User: The target is excinuclease ABC subunit C from Rhizobiaceae, possibly just one domain of it: MSGFVYMMSDKPRGVIYTGVTSDLQGRVWEHRNEVQKGFTSRYNAKLLVWFEQHPNIVLAIRREKSLKRYLRDWKIKLIEGLNPTWLDLYDRIYEIENIYSPHPSSPQWSDYN

The starting design is a 74-residue minibinder: MPLSAYERLLAYLESIVPEAGRILEEFSERDADSEDFVNYLAEEYGISPEQRRRLEELLLAAMEEAVEEAARRR

Modelled complex:
């Protein structure tokens, strides 16, 4: 079962929320409908602007922890590499492939290959 | 095992700044950019101009690696 790391925002180059889930469509739906109070409801971060697929949730969680150490300009470059105009990707989740592939020299290479 | 660009950045940071990993995580959580992070280190830890230049080089390399690894490929 796949795991997803994703980013929500309120507008182009706006606030950035990073999350992880095994059910991307369901989790983003919850953000969009403010099911629970939290960062995305407080800052109106309802646009799915980026996501990344991993083979399972354990690997996705490890990636999310790494991304939480990424500085803002790095996250912006990740987003703009996939989604230059910061469109809401919610209705295109199943049309977009953004599959994480670690560098061949990475210690994590064997977990993905 | 060769170190990733990110691992090289962290190793250098830890050699010049105590608690570097925690500080970097805090700046990322605050959605701060690389310039804010480097300015903070220069102000609070007094890194030299040479250390700042090396840090900026390592930050760029880590960012380029991160973007390349996230790029979609079929």
């Amino acid at each position: 079962m796949s795991g997803f790391v994703y980013m929500m925002s309120d507008k182009p180059r706006g606030v950035i929320y990073t999350g992880v889930t095994s059910d991307l469509q369901g989790r983003v739906w919850e953000h969009r409908n403010e099911v629970q109070k939290g960062f995305t409801s407080r800052y109106n971060a309802k646009l799915l602007v980026w996501f990344e697929q991993h083979p399972n949730i354990v690997l996705a969680i490890r990636r999310e922890k790494s991304l939480k150490r990424y500085l803002r300009d790095w996250k912006i470059k990740l987003i703009e590499g996939l989604n230059p105009t910061w469109l809401d990707l919610y209705d295109r989740i199943y049309e977009i492939e953004n599959i994480y592939s670690p560098h061949p020299s990475s210690p994590q290479w064997s977990d993905y290959n | 095992m060769p170190l990733s660009a990110y691992e090289r950045l962290l190793a250098y940071l830890e050699s010049i700044v105590p608690e570097a990993g925690r500080i970097l995580e805090e700046f990322s959580e605050r959605d701060a950019d690389s310039e804010d992070f480097v300015n903070y280190l220069a102000e609070e830890y007094g890194i030299s101009p040479e250390q700042r230049r090396r840090l900026e080089e390592l930050l760029l390399a880590a960012m380029e690696e991160a973007v390349e690894e996230a790029a979609r490929r079929r």

How does it sit on the target?

Model: It has no reliably predicted placement. Every structure and binding outcome here is computed, and none comes from an assay.

User: The first step is S34Y, in the binder's third helix, where the serine has no contacts we can trust. Does it improve, impair or maintain binding?

Model: It likely impairs binding, so the start remains the working design. The variant has no settled placement either, leaving no contacts to explain the drop.

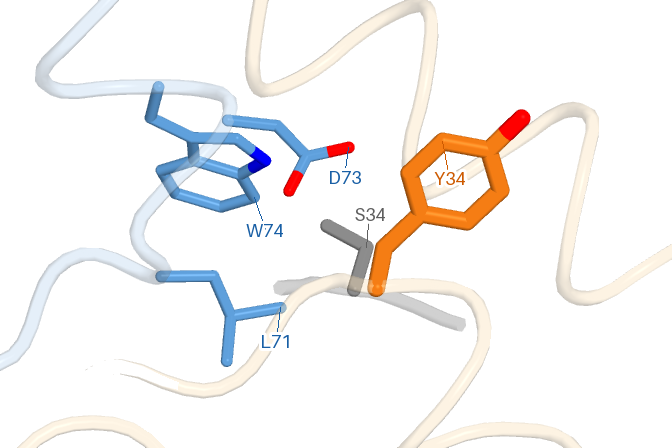
S34Y is shown with the old side chain gray, the new one orange, and target L71, D73 and W74 blue. These views use one predicted model apiece and draw its polar contacts as dashes; a bond that most other predictions lack is treated as absent in the text.

User: Next door, binder loop residue D33 also lacks dependable contacts. Can you tell me whether D33G improves affinity?

Model: Yes, predicted affinity improves, and D33G is kept. The binder now takes a definite position, with G33 grazing target L71, R72 and D73. Removing a negative charge near target D73 may relieve repulsion, or glycine may let the loop bend more easily.

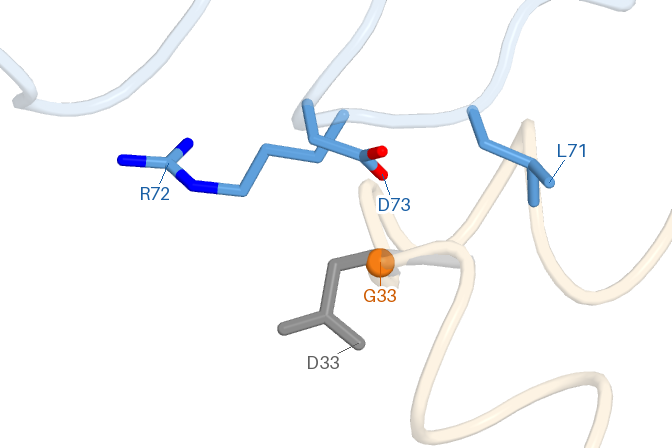
D33G is shown with target L71, R72 and D73.

User: The binder's R72, in its tail, rests against target S101. Does the R72V variant hold on as well as the working design?

Model: Yes, about as well in the prediction, and it is not adopted. Valine also rests against target S101, so that contact seems not to need arginine's charge or length.

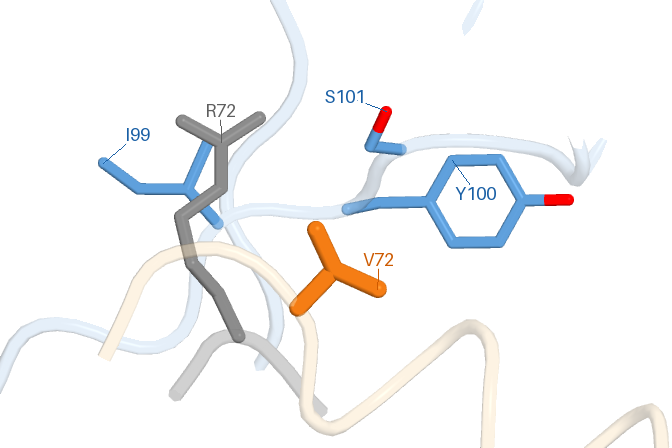
Binder R72V is shown with target I99, Y100 and S101.

User: S28, in the binder's second helix, hydrogen-bonds to the backbone of target R69 and Y70 and leans on R69. Should I expect S28M to leave binding intact, or change it?

Model: Expect a large change for the better, and S28M joins the working design. Methionine gives up those hydrogen bonds and lies against target R69 and L71. Elsewhere, binder A66 gains a backbone hydrogen bond to target Y70 and contact with target W74, while binder L9 leaves W74. The flexible, nonpolar side chain probably suits the surface formed by the leucine and the arginine's hydrocarbon stem.

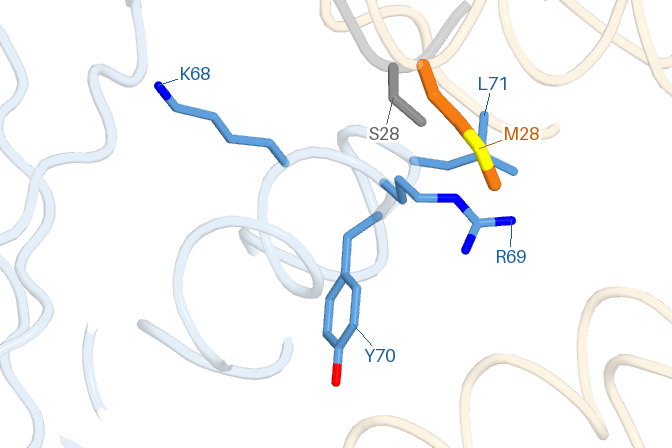
S28M is shown with target K68, R69, Y70 and L71.

User: Binder M28 now covers target R69 and L71, while M63, in the binder's fourth helix, lies against target W74 and K77. Assume M28K and M63A are introduced together. Is binding predicted to drop?

Model: Yes, it is predicted to drop sharply, and both methionines stay. The variant has no reliable placement. Lysine may be repelled by target R69, and alanine offers target W74 less surface, but this step cannot separate the two effects.

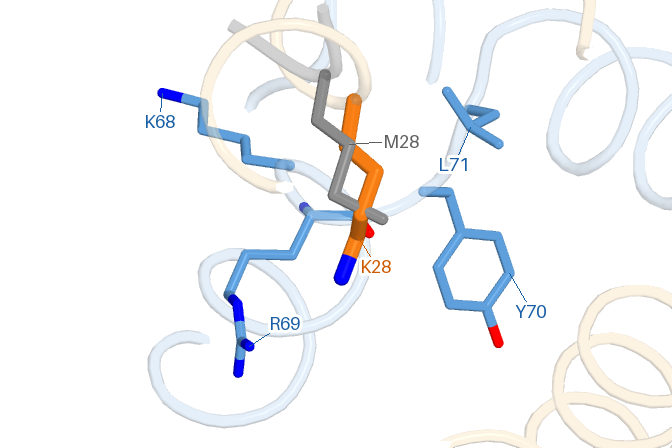
M28K is shown with target K68, R69, Y70 and L71, the variant overlaid on the earlier design's pose.

User: Binder E7 in the first helix and Y45 in the third make no lasting target contact. What is your estimate for E7D with Y45K?

Model: The pair likely improves binding, and both substitutions carry forward. Neither new residue touches the target consistently, so the contacts don't explain the gain, and neither can be credited alone.

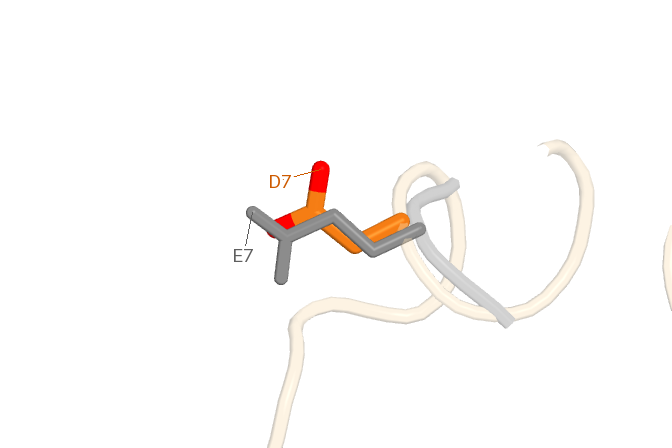
E7D is shown with no target residue near enough to draw.

User: Binder loop residue D31 lies against target R72 and forms salt bridges with target R72 and K75. In the tail, binder R73 touches target N98. Does D31L with R73E improve affinity?

Model: No, predicted affinity drops steeply, and the pair is discarded. L31 contacts target I16, R72 and K75 but cannot form salt bridges, and binder E73 has no steady partner. Leaving two positive target residues without their countercharge is a plausible cause, though the tail's charge reversal may contribute.

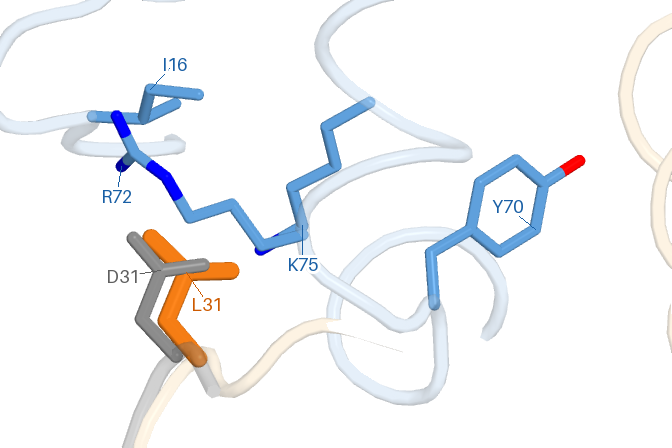
D31L is shown with target I16, Y70, R72 and K75.

User: A71, in the binder's tail, has no regular contact with the target. Does the A71R variant hold on as well as before?

Model: Yes, its modelled hold is about the same, and the working design keeps alanine. The arginine just brushes target S101, while binder R73 loses touch with target N98. These tail contacts may be too peripheral to matter much.

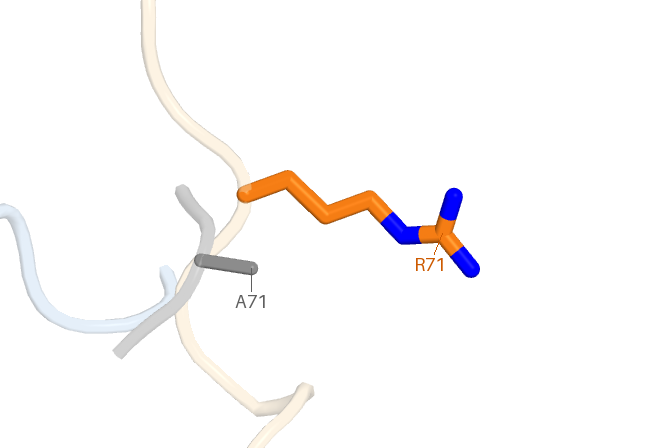
A71R is shown with the old binder overlaid on the new pose and no target residue near enough to draw.

User: In the working design, binder R72 now touches and hydrogen-bonds to target H103, while binder R74, at the tail's tip, has no stable partner. Should I expect R72K with R74D to change binding?

Model: Expect it to stay roughly intact, and neither substitution is retained. Neither new residue holds a target contact, and binder R73 loses target N98. Shedding all this at no clear cost suggests that the tail contributes little.

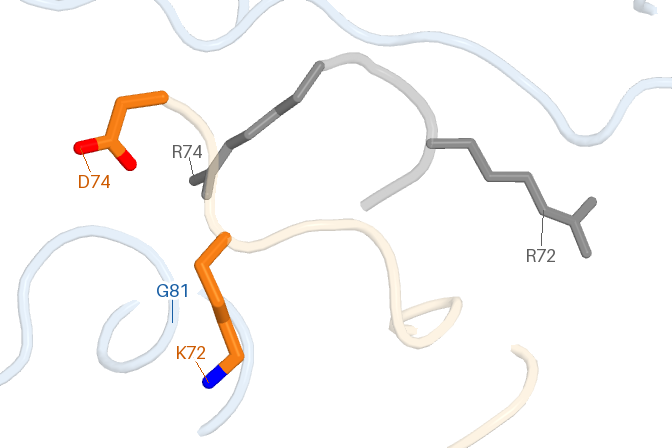
Binder R72K and R74D are shown with target G81, the old binder overlaid on the new pose.

User: Binder loop residue G33 only grazes target L71, R72 and D73. If G33Y is introduced, is binding predicted to drop?

Model: No, it's predicted to rise, and G33Y enters the working design. Tyrosine hydrogen-bonds to target R72 and lies against target R72, D73 and I76, although binder S34 loses a hydrogen bond to target W74. The ring probably covers surface that glycine leaves bare. Glycine's flexibility thus appears dispensable, and its earlier benefit may have more to do with removing aspartate.

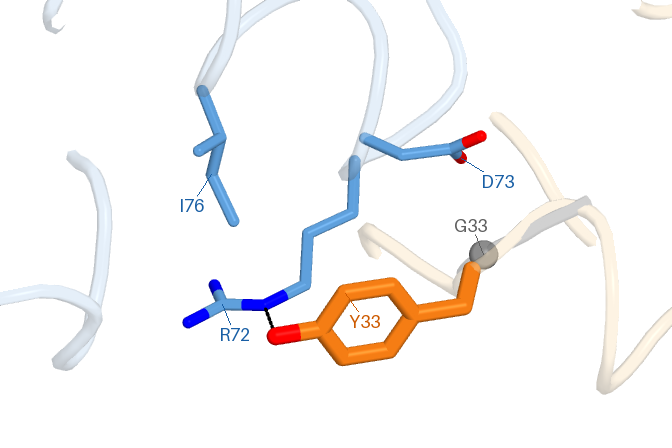
G33Y is shown with target R72, D73 and I76.

User: M63, in the binder's fourth helix, still meets target W74 and K77. Estimate whether M63I improves, impairs or maintains binding.

Model: It likely impairs binding severely, so M63 stays. Isoleucine meets the same two residues, while binder P2 gains contact with target S105 and binder L9 with target W74. The contacts alone don't explain the loss. Isoleucine branches close to the backbone and may fit less well than the slender methionine.

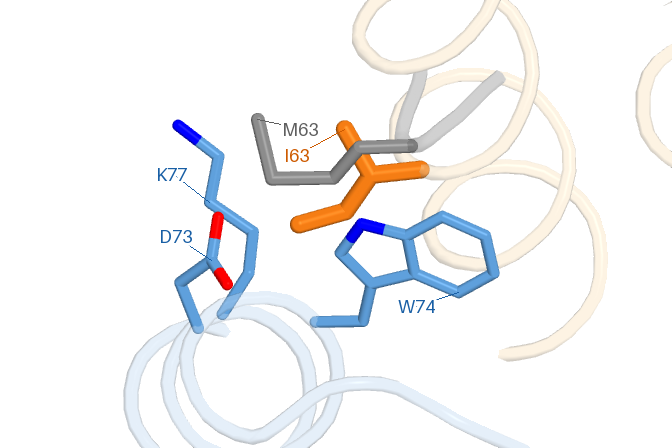
M63I is shown with target D73, W74 and K77.

User: On that same helix, A62 touches target W74, and A66 sits against target Y70, hydrogen-bonding to it through its own backbone. Does A62L with A66K improve affinity?

Model: No, computed affinity falls a long way, and both alanines remain. The variant cannot be placed with confidence. Larger side chains may crowd the target's two aromatic rings, or lysine's charge may be unwelcome near target R69. Either substitution could be responsible.

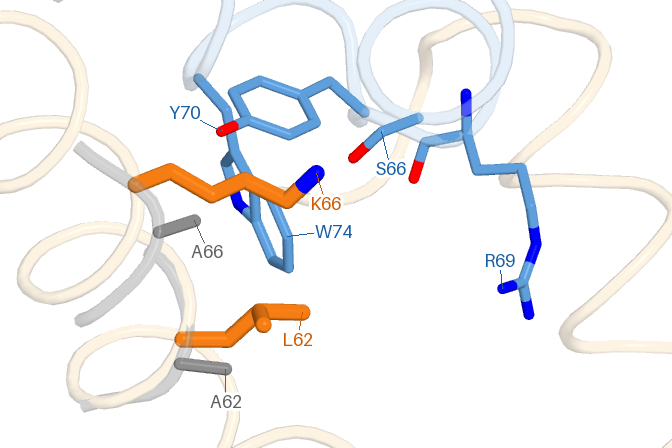
A66K and A62L are shown with target S66, R69, Y70 and W74, the variant overlaid on the earlier design's pose.

User: Take binder A66 alone, with its contact and backbone hydrogen bond to target Y70. Does the A66L variant still hold on as well?

Model: Yes, it is predicted to hold about as well, and the working design is unchanged. Leucine loses the hydrogen bond but touches target Y70 and W74, and binder M28 also reaches W74. Extra nonpolar contact may offset the lost bond. Bulk at position 66 alone therefore seems unlikely to explain the previous step.

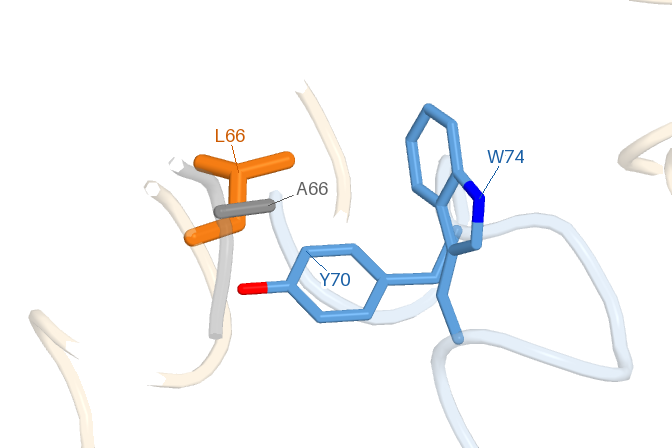
A66L is shown with target Y70 and W74.

User: Should I expect M63A by itself to leave binding intact, given that this binder methionine spans target W74 and K77?

Model: Expect a change for the worse, so it is set aside. Alanine keeps target W74 but loses K77, while binder M28 gains contact with W74. Lost reach is a likely cause. Yet isoleucine keeps both contacts and fares worse still, so shape seems to matter as well.

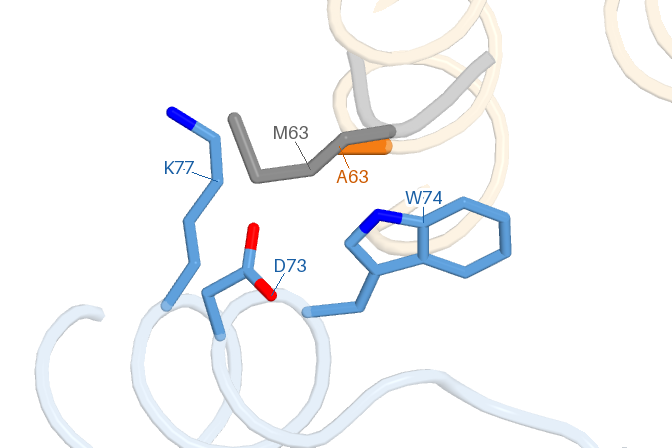
M63A is shown with target D73, W74 and K77.

User: One helical turn along, binder V67 rests on target K77. Assume V67G is introduced. Is binding predicted to drop?

Model: Yes, it is predicted to drop, and V67 stays. Glycine only skims target K77 and L78. Binder L9 picks up target W74, and binder M28 picks up target Y70 and W74, apparently without making up the difference. Glycine probably both removes useful packing and loosens the helix.

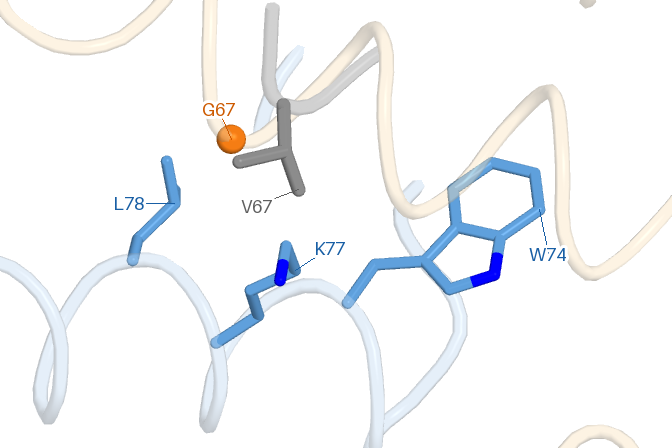
V67G is shown with target W74, K77 and L78.

User: Binder M28 lies on target R69 and L71, and binder M63 on target W74 and K77. Does M28W with M63W improve, impair or maintain binding?

Model: It likely impairs binding greatly, and neither substitution is kept. No dependable placement emerges. Rigid, bulky rings may not fit where methionine can bend, though the trouble could lie at either position or both.

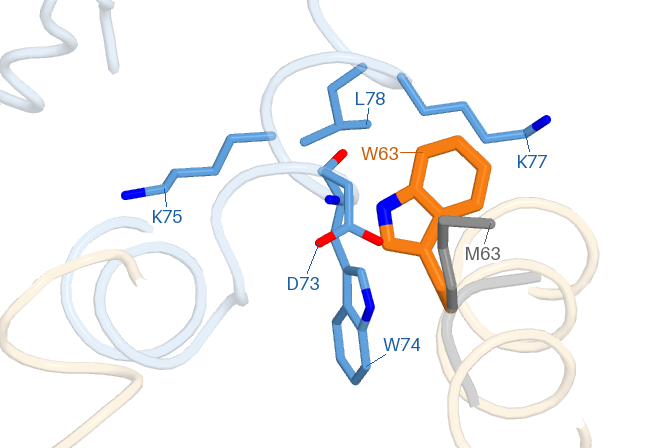
M63W is shown with target D73, W74, K75, K77 and L78, the variant overlaid on the earlier design's pose.

User: Which design comes out best overall?

Model: The one carrying E7D, S28M, Y45K and D33Y, the last reached by way of glycine. It is predicted to bind far better than the start, with a confidently modelled interface.

Its sequence is: MPLSAYDRLLAYLESIVPEAGRILEEFMERDAYSEDFVNYLAEEKGISPEQRRRLEELLLAAMEEAVEEAARRR

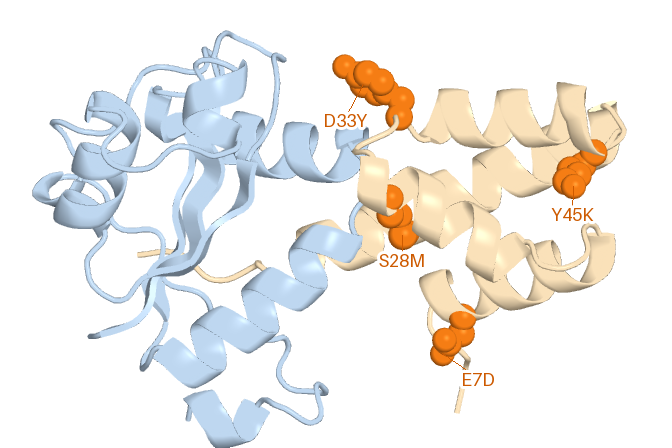
The final complex is shown with the target pale blue, the binder pale orange, and side chains that differ from the start as orange spheres.

User: What does this target want from a binder?

Model: The predictions favor covering the target's stretch from R69 to K77 with two helices and a loop. On the binder's second helix, they favor flexible, nonpolar M28 against target R69 and L71, accompanied by L24 on target L71 and a salt bridge from E25 to target R69.

In the binder's loop, they favor tyrosine at 33 across target R72, D73 and I76, and probably an acid at 31 facing target R72 and K75. Binder A32 adds a backbone-to-backbone hydrogen bond with target R72, and nearby binder S34 hydrogen-bonds to target D73.

On the fourth helix, they favor nonpolar residues: M63 on target W74 and K77, V67 on target K77, and alanine or leucine at 66 on target Y70. Position 62, beside target W74, may need to stay small. The binder's tail appears to matter little, while D7 with K45 helps for reasons the contacts don't show.

The predictions disfavor isoleucine or alanine at 63, glycine at 67 and, at least in the starting design, tyrosine at 34. They also weigh heavily against M28K with M63A, D31L with R73E, A62L with A66K, and tryptophans at both 28 and 63.